User: The target is a DUF4242 domain-containing protein from Ramlibacter tataouinensis, and the binder is a nanobody. How does the starting design sit?
Target sequence: MALFVIEREFAEQLELTADSVRLVSKINAETGVHWLFSFLSADKKKTYCLYEAPNAEAIREAARRANVPADVIVEVSEFRPESLV
Starting nanobody: QVQLVESGGGLVQAGGSLRLSCAASGRTDSIFYMGWFRQAPGKEREFVAAISWSGGSTYYADSVKGRFTISRDNAKNTVYLQMNSLKPEDTAVYYCAANTRPFLLRRPSLADYWGQGTQVTVSS

Backbone model:
Amino acid sequence: MALFVIEREFAEQLELTADSVRLVSKINAETGVHWLFSFLSADKKKTYCLYEAPNAEAIREAARRANVPADVIVEVSEFRPESLV
Amino acid sequence: QVQLVESGGGLVQAGGSLRLSCAASGRTDSIFYMGWFRQAPGKEREFVAAISWSGGSTYYADSVKGRFTISRDNAKNTVYLQMNSLKPEDTAVYYCAANTRPFLLRRPSLADYWGQGTQVTVSS
């Protein structure tokens, strides 16, 4: 399992609902990915989602099933200033 | 592909009631939300109500809350809009809409499929 940031851009501001979260959770379980949290841009048209996944293809499959974009997928690792002392 | 067919529009006096129906056919398993929008002459298409296809959660525009009820019949792939206490300002063409993305169908641009519309006229 590795960490990924997924950048998603939308044409307009979107509303997530409890139904939305239930669908995404089901698809993530089926595709082996785990949504940790997201950042939402100030204009509410772009998200930066942090996922645990075996690879980027699992993320693309989850995105296809959920009918959401996965415009940019970047493998990342956490970096904290305090761990450099 | 999804096809949407509305019915139930007509002329009614203020204070009256109408029930709109929207039958969905085709790949209805792809639908996330179904709902209703309306467009009065010279105005933009505006949100009226939406219902979750699987979960049954409902959402309403403030202007219709308490007067309109959206519901669905799973066996018939049909959504209904019960409109009570109708006012002249409810006069519009009412459009059934559906989307396939996992977001609330609150704006016309989020709709992937549209019906042809049904006229509702509320006389004073």
């Amino acid at each position: 399992m590795a960490l990924f940031v997924i950048e998603r851009e939308f044409a307009e501001q979107l509303e997530l609902t409890a139904d939305s979260v239930r669908l995404v959770s089901k698809i993530n379980a089926e595709t082996g990915v785990h949504w940790l949290f997201s950042f939402l841009s100030a204009d509410k048209k772009k998200t930066y989602c942090l996922y645990e996944a075996p690879n980027a293809e699992a993320i693309r499959e989850a995105a296809r099933r959920a009918n959401v974009p996965a415009d940019v997928i970047v493998e990342v690792s956490e970096f904290r200033p305090e761990s450099l002392v | 592909q999804v096809q949407l067919v509305e019915s139930g529009g007509g002329l009614v006096q203020a204070g009256g009631s109408l029930r709109l129906s929207c039958a969905a056919s085709g790949r209805t398993d792809s639908i996330f939300y179904m709902g209703w929008f309306r467009q009065a002459p010279g105005k933009e298409r505006e949100f009226v109500a939406a219902i979750s296809w699987s979960g049954g959660s409902t959402y309403y525009a403030d202007s219709v809350k308490g007067r309109f009820t959206i519901s669905r019949d799973n066996a018939k792939n049909t959504v209904y809009l019960q409109m009570n206490s109708l006012k002249p300002e409810d006069t519009a063409v009412y459009y059934c809409a559906a989307n396939t993305r996992p977001f609330l169908l609150r704006r016309p641009s989020l709709a992937d499929y549209w019906g042809q519309g049904t006229q509702v006229t509320v006389s004073s």

Model: All three binding loops touch the target, with residues numbered sequentially along each chain. In CDR1, the binder's Phe32 packs against the target's Asp19, Ser20 and Leu23, and Tyr33 hydrogen-bonds to Thr17 and Asp19. In CDR2, Ser52 and Ser57 hydrogen-bond to Asp19. CDR3 does the most: Thr100 and Arg101 meet Asn67, Pro102 covers Ser20, Ala66 and Val68, and Phe103 sits among Phe10, Leu14, Leu16 and Val68. Leu104 pairs backbone to backbone with Glu15, Arg106 and Arg107 form salt bridges with Glu15 and Glu12, and Ser109 and Leu110 also contact Glu12. These structures are modelled, and any effect on binding discussed here is likewise computed, not measured.

User: Explain what S30R + F32L + R101E does to the binding of the nanobody.

Model: It is predicted to impair binding, so the baseline stays. Ser30 has no steady contact to lose, but Phe32 covers Asp19, Ser20 and Leu23, and Arg101 lies on Asn67. With all three substitutions, the model finds no dependable placement for the binder. Leucine lacks phenylalanine's flat aromatic ring, which may matter at 32, but the three effects can't be separated.

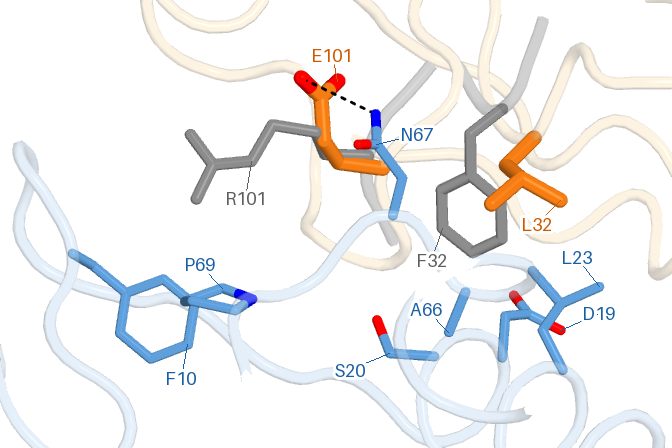
F32L and R101E, with old side chains gray, new ones orange, and target residues including Asp19, Ser20, Leu23 and Asn67 blue. In every panel, a dashed line is a polar contact in that particular model; some don't hold up in repeat predictions, and the text doesn't count them.

User: Is binding better after P102S + F103L + R107K, or not?

Model: Not; it's predicted to be far worse, and the baseline is unchanged. Pro102 and Phe103 cover the target's nonpolar Ala66, Val68, Phe10, Leu14 and Leu16, while Arg107 bridges to Glu12. The variant has no reliable modelled pose. Serine is polar, so it probably suits the patch around Ala66 and Val68 less well, though the other two substitutions may share the blame.

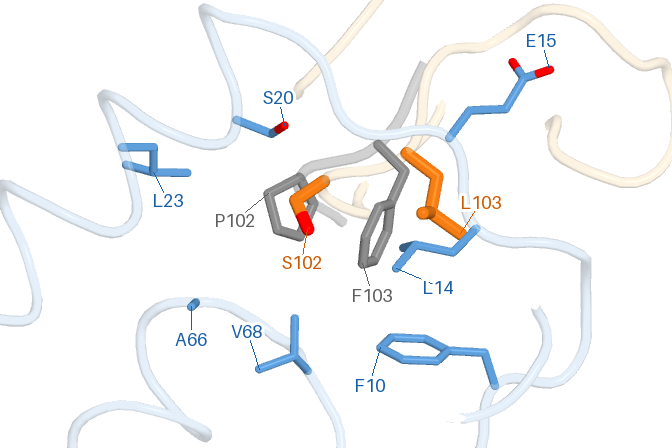
P102S and F103L beside the target's Phe10, Leu14, Ser20, Ala66 and Val68.

User: Could you give me your verdict on R106K + R107K + L110R: a help, a hindrance, or neither?

Model: A hindrance, and a large one by prediction; the baseline stands. The two arginines pair with the target's Glu15 and Glu12, and Leu110 rests on Glu12. Every replacement is positively charged, so charge alone doesn't explain the loss. The binder's position becomes uncertain in the model, which leaves no contacts to show which substitution is responsible.

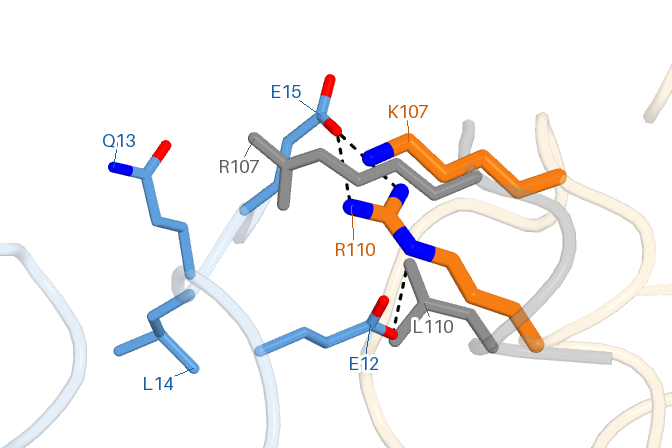
R107K and L110R near the target's Glu12, Gln13, Leu14 and Glu15.

User: Hey, Y33M + Y59H + L104V: good idea or bad idea for binding?

Model: Good idea; predicted affinity rises, and all three substitutions join the baseline. Met33 gives up Tyr33's hydrogen bonds to Thr17 and Asp19, and residue 59 stays marginal. Val104 keeps the backbone pairing with Glu15 and also reaches Thr17. Elsewhere, Ser57 gains a backbone hydrogen bond to Asp19, while Thr100 loses its backbone bond to Asn67. With gains and losses this mixed, the contacts don't settle which substitution helps.

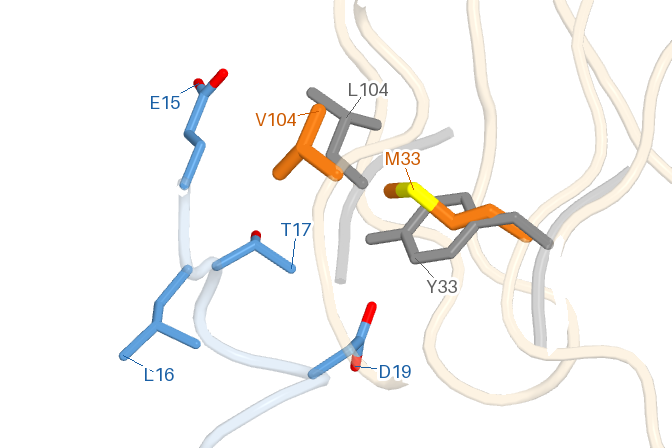
Y33M and L104V beside the target's Glu15, Leu16, Thr17 and Asp19.

User: True or false: relative to the baseline, P102W + F103W + S109G would favor binding to the target.

Model: False; it is predicted to disfavor binding strongly, so nothing carries forward. Pro102 touches Ser20 and Val68, Phe103 fills the area around Phe10, Leu14, Leu16 and Val68, and Ser109 hydrogen-bonds to Glu12. None of this survives in a trustworthy pose. Two tryptophans are probably too bulky for neighboring positions already close to the target, though S109G also removes a hydrogen-bonding side chain.

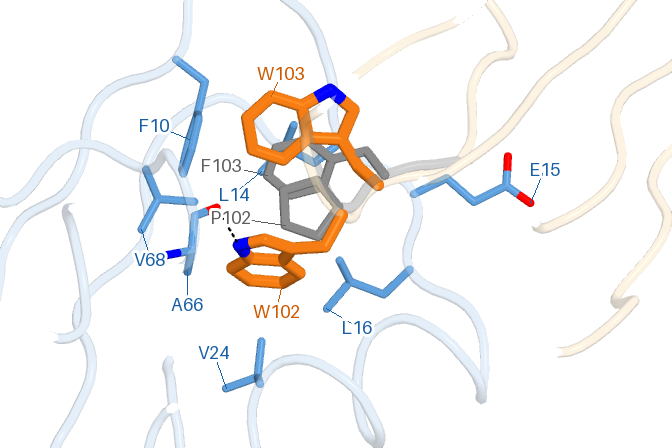
P102W and F103W near the target's Phe10, Leu14, Leu16, Ala66 and Val68.

User: What is the net effect on binding when the baseline is altered to give the F32M + S52L + F103L variant?

Model: A large net loss in predicted binding; the baseline holds. Phe32 packs on Asp19, Ser20 and Leu23, Ser52 hydrogen-bonds to Asp19, and Phe103 touches four nonpolar target residues. The variant's placement can't be trusted. One likely problem is Leu52, whose side chain cannot hydrogen-bond to Asp19, but the trial doesn't isolate it.

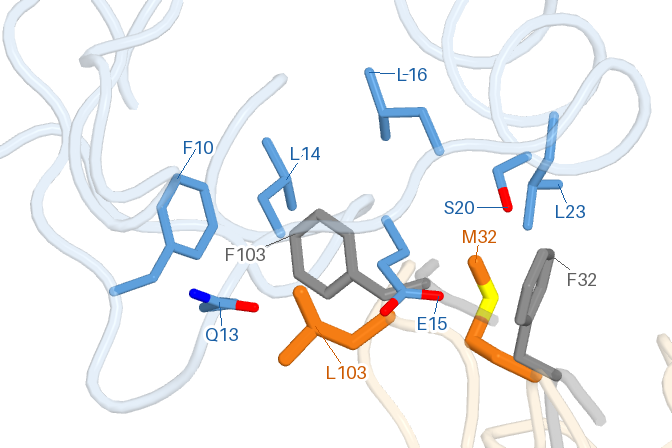
F32M and F103L near the target's Phe10, Leu14, Leu16, Ser20 and Leu23.

User: Explain what F103L + S109A does to the binding of the nanobody.

Model: It enhances predicted binding, and both substitutions enter the baseline. Leu103 keeps only Phe10 of Phe103's four contacts. Ala109 swaps a hydrogen bond to Glu12 for simple packing against it. Phe32 gains Thr17, while Arg107 loses its bond to the backbone of Gln13. The contact list shrinks overall, so it doesn't explain the gain. It does show that F103L can be tolerated, at least alongside S109A.

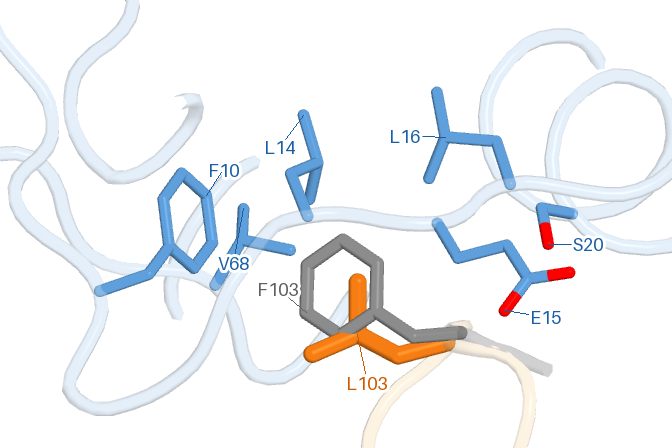
F103L beside the target's Phe10, Leu14, Leu16 and Val68.

User: Is binding better after S57L + L103Y, or not?

Model: No, it's much worse by prediction, and the baseline remains. Ser57 hydrogen-bonds to Thr17 and Asp19, with a backbone bond to Asp19 as well, and Leu103 packs on Phe10. The model loses any clear view of how the variant docks. Leucine's side chain can't replace serine's hydrogen bonds, a plausible cause, but the larger, more polar Tyr103 could contribute too.

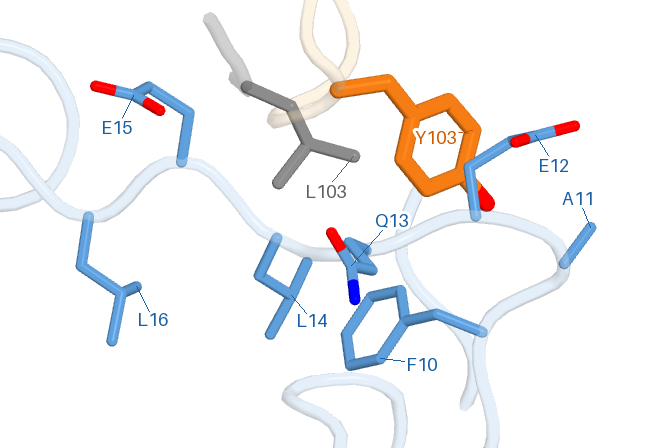
L103Y near the target's Phe10, Glu12, Leu14 and Leu16.

User: What's your verdict on F32I + S52D + G56V: a help, a hindrance, or neither for binding the target?

Model: A hindrance, with a large predicted drop; the baseline is kept. Phe32 packs on Thr17, Asp19, Ser20 and Leu23, Ser52 hydrogen-bonds to Asp19, and Gly56 only grazes Asp19. The variant yields no firm pose. Asp52 would put a negative charge beside the target's negative Asp19, so repulsion is a reasonable suspicion, though Phe32's ring is lost as well.

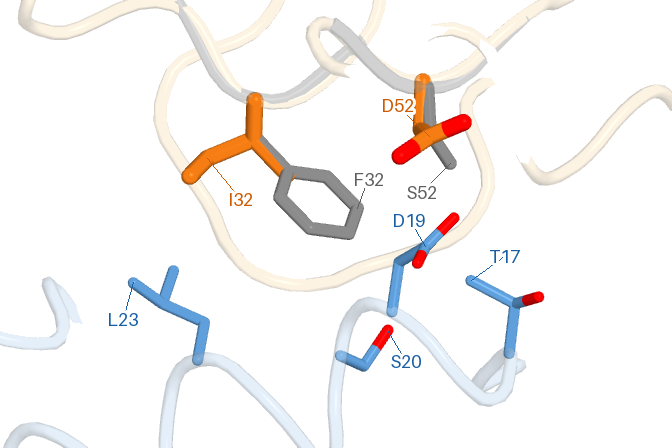
F32I and S52D, laid onto the earlier design's pose, near the target's Thr17, Asp19, Ser20 and Leu23.

User: Hey, R101S + P102V: good idea or bad idea for binding?

Model: Good idea; binding is predicted to improve, and the baseline takes both. Ser101 still touches Asn67. Val102 keeps the backbone hydrogen bond to Ser20, adds backbone pairing with Ala66, and packs on Leu23, Val24 and Ala66 instead of Ser20 and Val68. Arg107 now also packs on Glu12, while Phe32 loses Thr17. Nonpolar valine seems well matched to that greasy patch, though R101S is not tested separately.

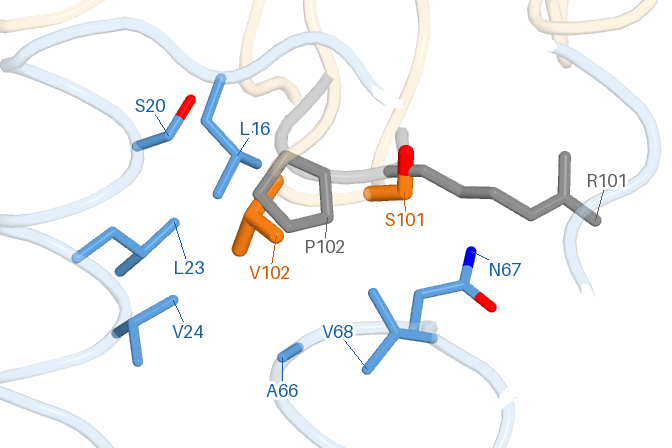
R101S and P102V beside the target's Ser20, Leu23, Val24, Ala66 and Asn67.

User: True or false: relative to the baseline, V102Y + V104Y would favor binding to the target.

Model: False; a large loss is predicted, and the baseline stays put. Val102 lies against Leu23, Val24 and Ala66, and Val104 against Glu15, Leu16 and Thr17, both with backbone pairing to the target. The variant has no pose worth interpreting. Tyrosine is much larger than valine, so crowding at one or both positions is the likely reason.

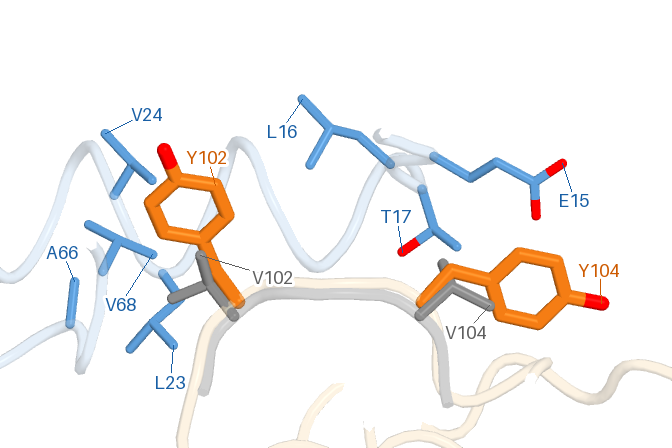
V102Y and V104Y near the target's Glu15, Leu16, Thr17, Leu23, Val24 and Ala66.

User: What is the net effect on binding when the baseline is altered to give the G55A + S57A variant?

Model: A net loss in predicted binding, so neither substitution is kept. Here the pose can be read. Ala55, like Gly55, makes only marginal contact with Asp19 and Arg22. At 57, both the side-chain and backbone hydrogen bonds to Asp19 disappear, leaving a faint touch; Val102 gains Ser20 in partial return. Alanine's side chain can't hydrogen-bond, which probably accounts for much of the loss.

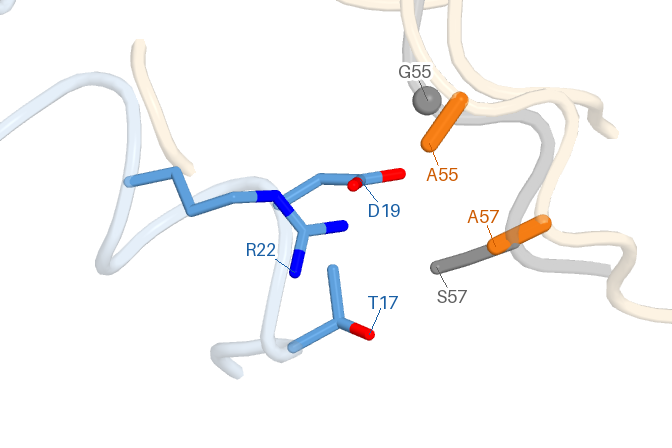
G55A and S57A beside the target's Thr17, Asp19 and Arg22.

User: Explain what R106K + A109E does to the binding of the nanobody.

Model: It greatly impairs predicted binding, and the baseline is unaltered. Lys106 preserves both the packing and the salt bridge with Glu15. Glu109, however, loses Ala109's contact with Glu12, and neighboring Leu110 loses its own. Repulsion between Glu109 and the target's Glu12, both negative, is the likeliest reason, although R106K can't be fully cleared.

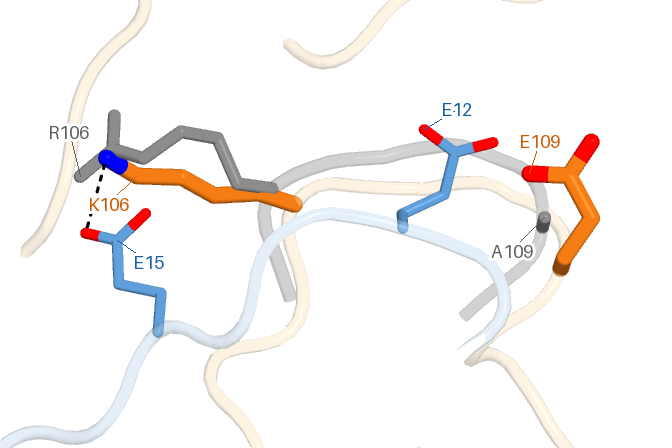
R106K and A109E facing the target's Glu12 and Glu15.

User: Is binding better after R106N + R107A + L110A, or not?

Model: Not better; predicted binding falls sharply, and the baseline continues. Asn106 keeps a hydrogen bond to Glu15 but no salt bridge, Ala107 merely packs on Glu12, and Ala110 loses steady contact. Leu103's new contact with Val68 doesn't compensate. Removing two positive charges opposite two glutamates is a likely cause, with the trimmed Leu110 a possible contributor.

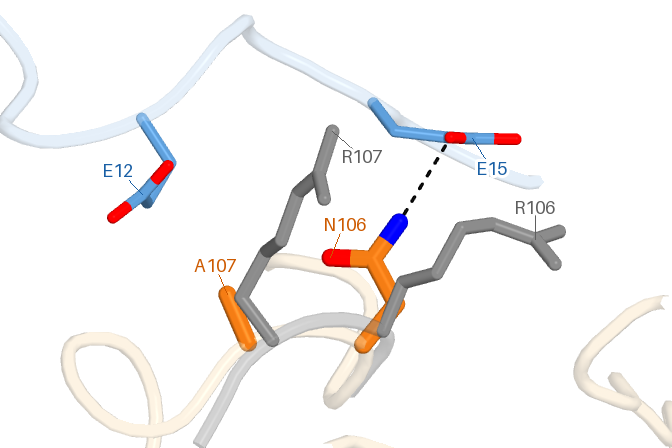
R106N and R107A facing the target's Glu12 and Glu15.

User: Your verdict on L103M + R106T: a help, a hindrance, or neither?

Model: A hindrance, again a large one by prediction; the baseline stays. Met103 keeps Phe10 and even adds Leu14. Thr106 hydrogen-bonds to Glu15 but, being uncharged, can't form Arg106's salt bridge. That lost charge pairing is the more visible deficit, though the trial doesn't separate the two substitutions.

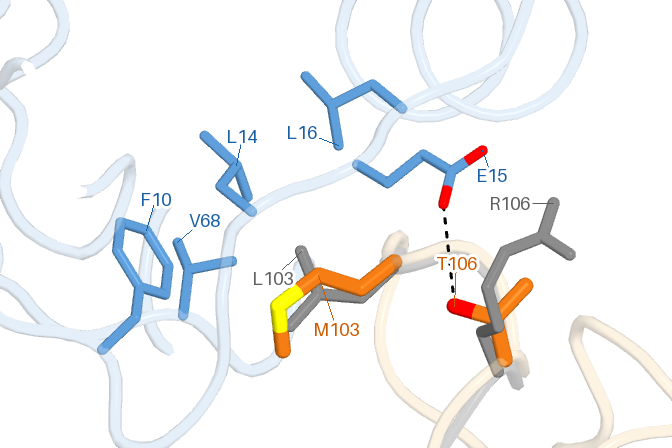
L103M and R106T near the target's Phe10, Leu14 and Glu15.

User: Hey, S52T + G55Y + R107K: good idea or bad idea for binding?

Model: Good idea; predicted affinity rises, and the baseline adopts all three. Thr52 retains Ser52's hydrogen bond and packing at Asp19. Tyr55 turns a marginal touch into real packing on Asp19 and Arg22. Lys107 still packs on Glu12 but loses the salt bridge, and Ser57 loses its backbone bond to Asp19. Tyr55's added surface is the clearest gain, so it may well outweigh those losses.

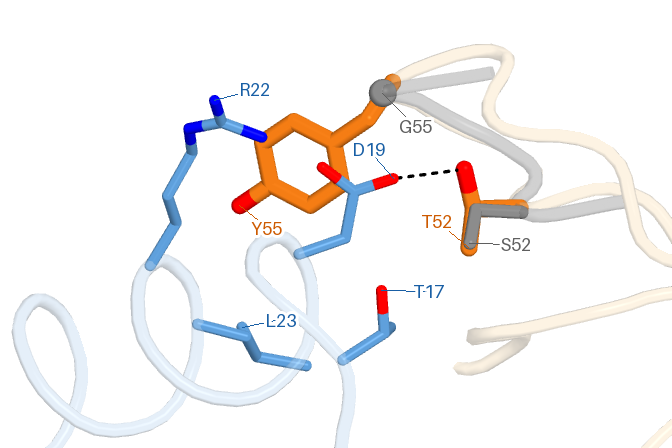
S52T and G55Y beside the target's Thr17, Asp19 and Arg22.

User: True or false: relative to the baseline, F32D + L103V would favor binding to the target.

Model: False; it is predicted to disfavor binding by a wide margin, and the baseline is retained. Phe32 packs on Asp19, Ser20 and Leu23, and Leu103 on Phe10. The variant's docking is left unresolved. Asp32 would swap a nonpolar ring for a negative charge near Asp19, a probable source of trouble, while the part played by the smaller Val103 is unclear.

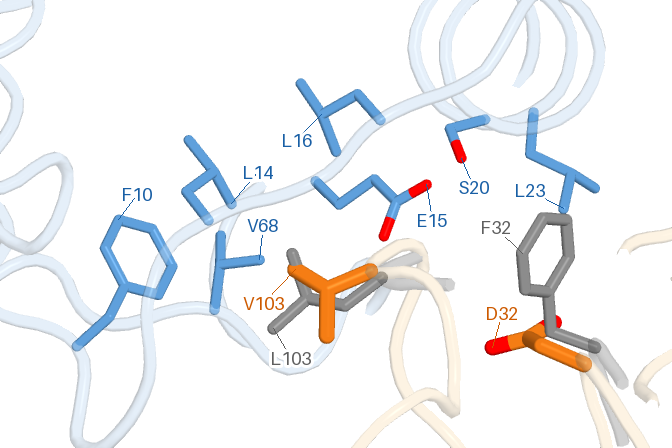
F32D and L103V near the target's Phe10, Leu14, Ser20 and Leu23.

User: What is the net effect on binding when the baseline is altered to give the S57P + V102A + L103E variant?

Model: A net loss, predicted to be large, so the baseline is kept. Ser57 hydrogen-bonds to Asp19, Val102 packs on Leu23, Val24 and Ala66, and Leu103 meets Phe10. The model can't place the variant with any assurance. A charged Glu103 probably fits poorly beside nonpolar Phe10, but the other two substitutions also disturb working contacts.

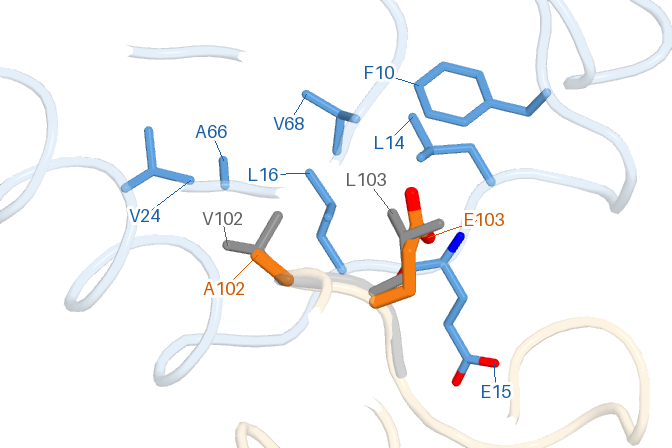
V102A and L103E, laid onto the earlier design's pose, near the target's Phe10, Leu14, Val24 and Ala66.

User: Which design is best overall?

Model: The baseline that includes S52T + G55Y + R107K, built on the earlier accepted substitutions. It is predicted to bind far better than the starting design, with a confidently modelled interface.
Final nanobody: QVQLVESGGGLVQAGGSLRLSCAASGRTDSIFMMGWFRQAPGKEREFVAAITWSYGSTHYADSVKGRFTISRDNAKNTVYLQMNSLKPEDTAVYYCAANTSVLVLRKPALADYWGQGTQVTVSS

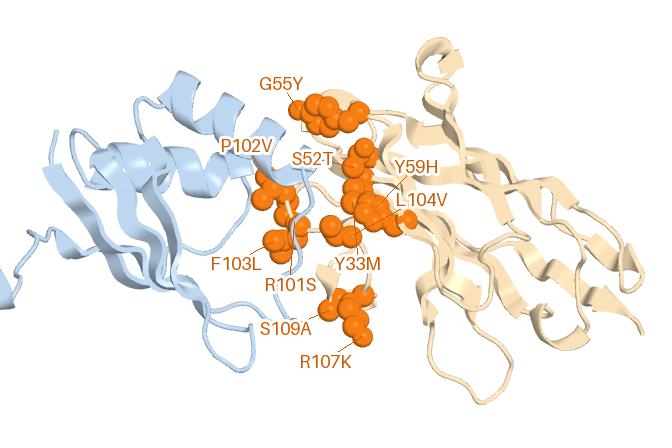
The whole final complex, with the target pale blue, the binder pale orange, and side chains that differ from the start as orange spheres.

User: So what does this target want from a binder?

Model: The predictions favor three groups of contacts.

Around the target's Asp19, they favor Phe at 32, a small hydroxyl side chain (Ser or Thr) at 52, Tyr at 55 and Ser at 57. Leu, Met, Ile and Asp at 32 all appear in losing variants, though never alone. So do Leu, Ala and Pro at 57.

On the nonpolar surface, they favor Val at 102, against Leu23, Val24 and Ala66, and Leu at 103, against Phe10. Val at 104 suits the backbone pairing with Glu15. Larger aromatics at these positions appear only in losing variants, apart from the starting Phe103.

Facing Glu12 and Glu15, they favor Arg at 106, a positive residue at 107, Ala at 109 and Leu at 110. Lys107 appears in both losing and winning variants, so its effect depends on its companions or is small. Lys106 keeps its salt bridge, yet occurs only in losing combinations.

Above all, avoid adding negative charge near Asp19, Glu12 or Glu15, and avoid removing the positive charges that face the glutamates. Most substitutions were tested in groups, so these are leanings, not proof about single residues.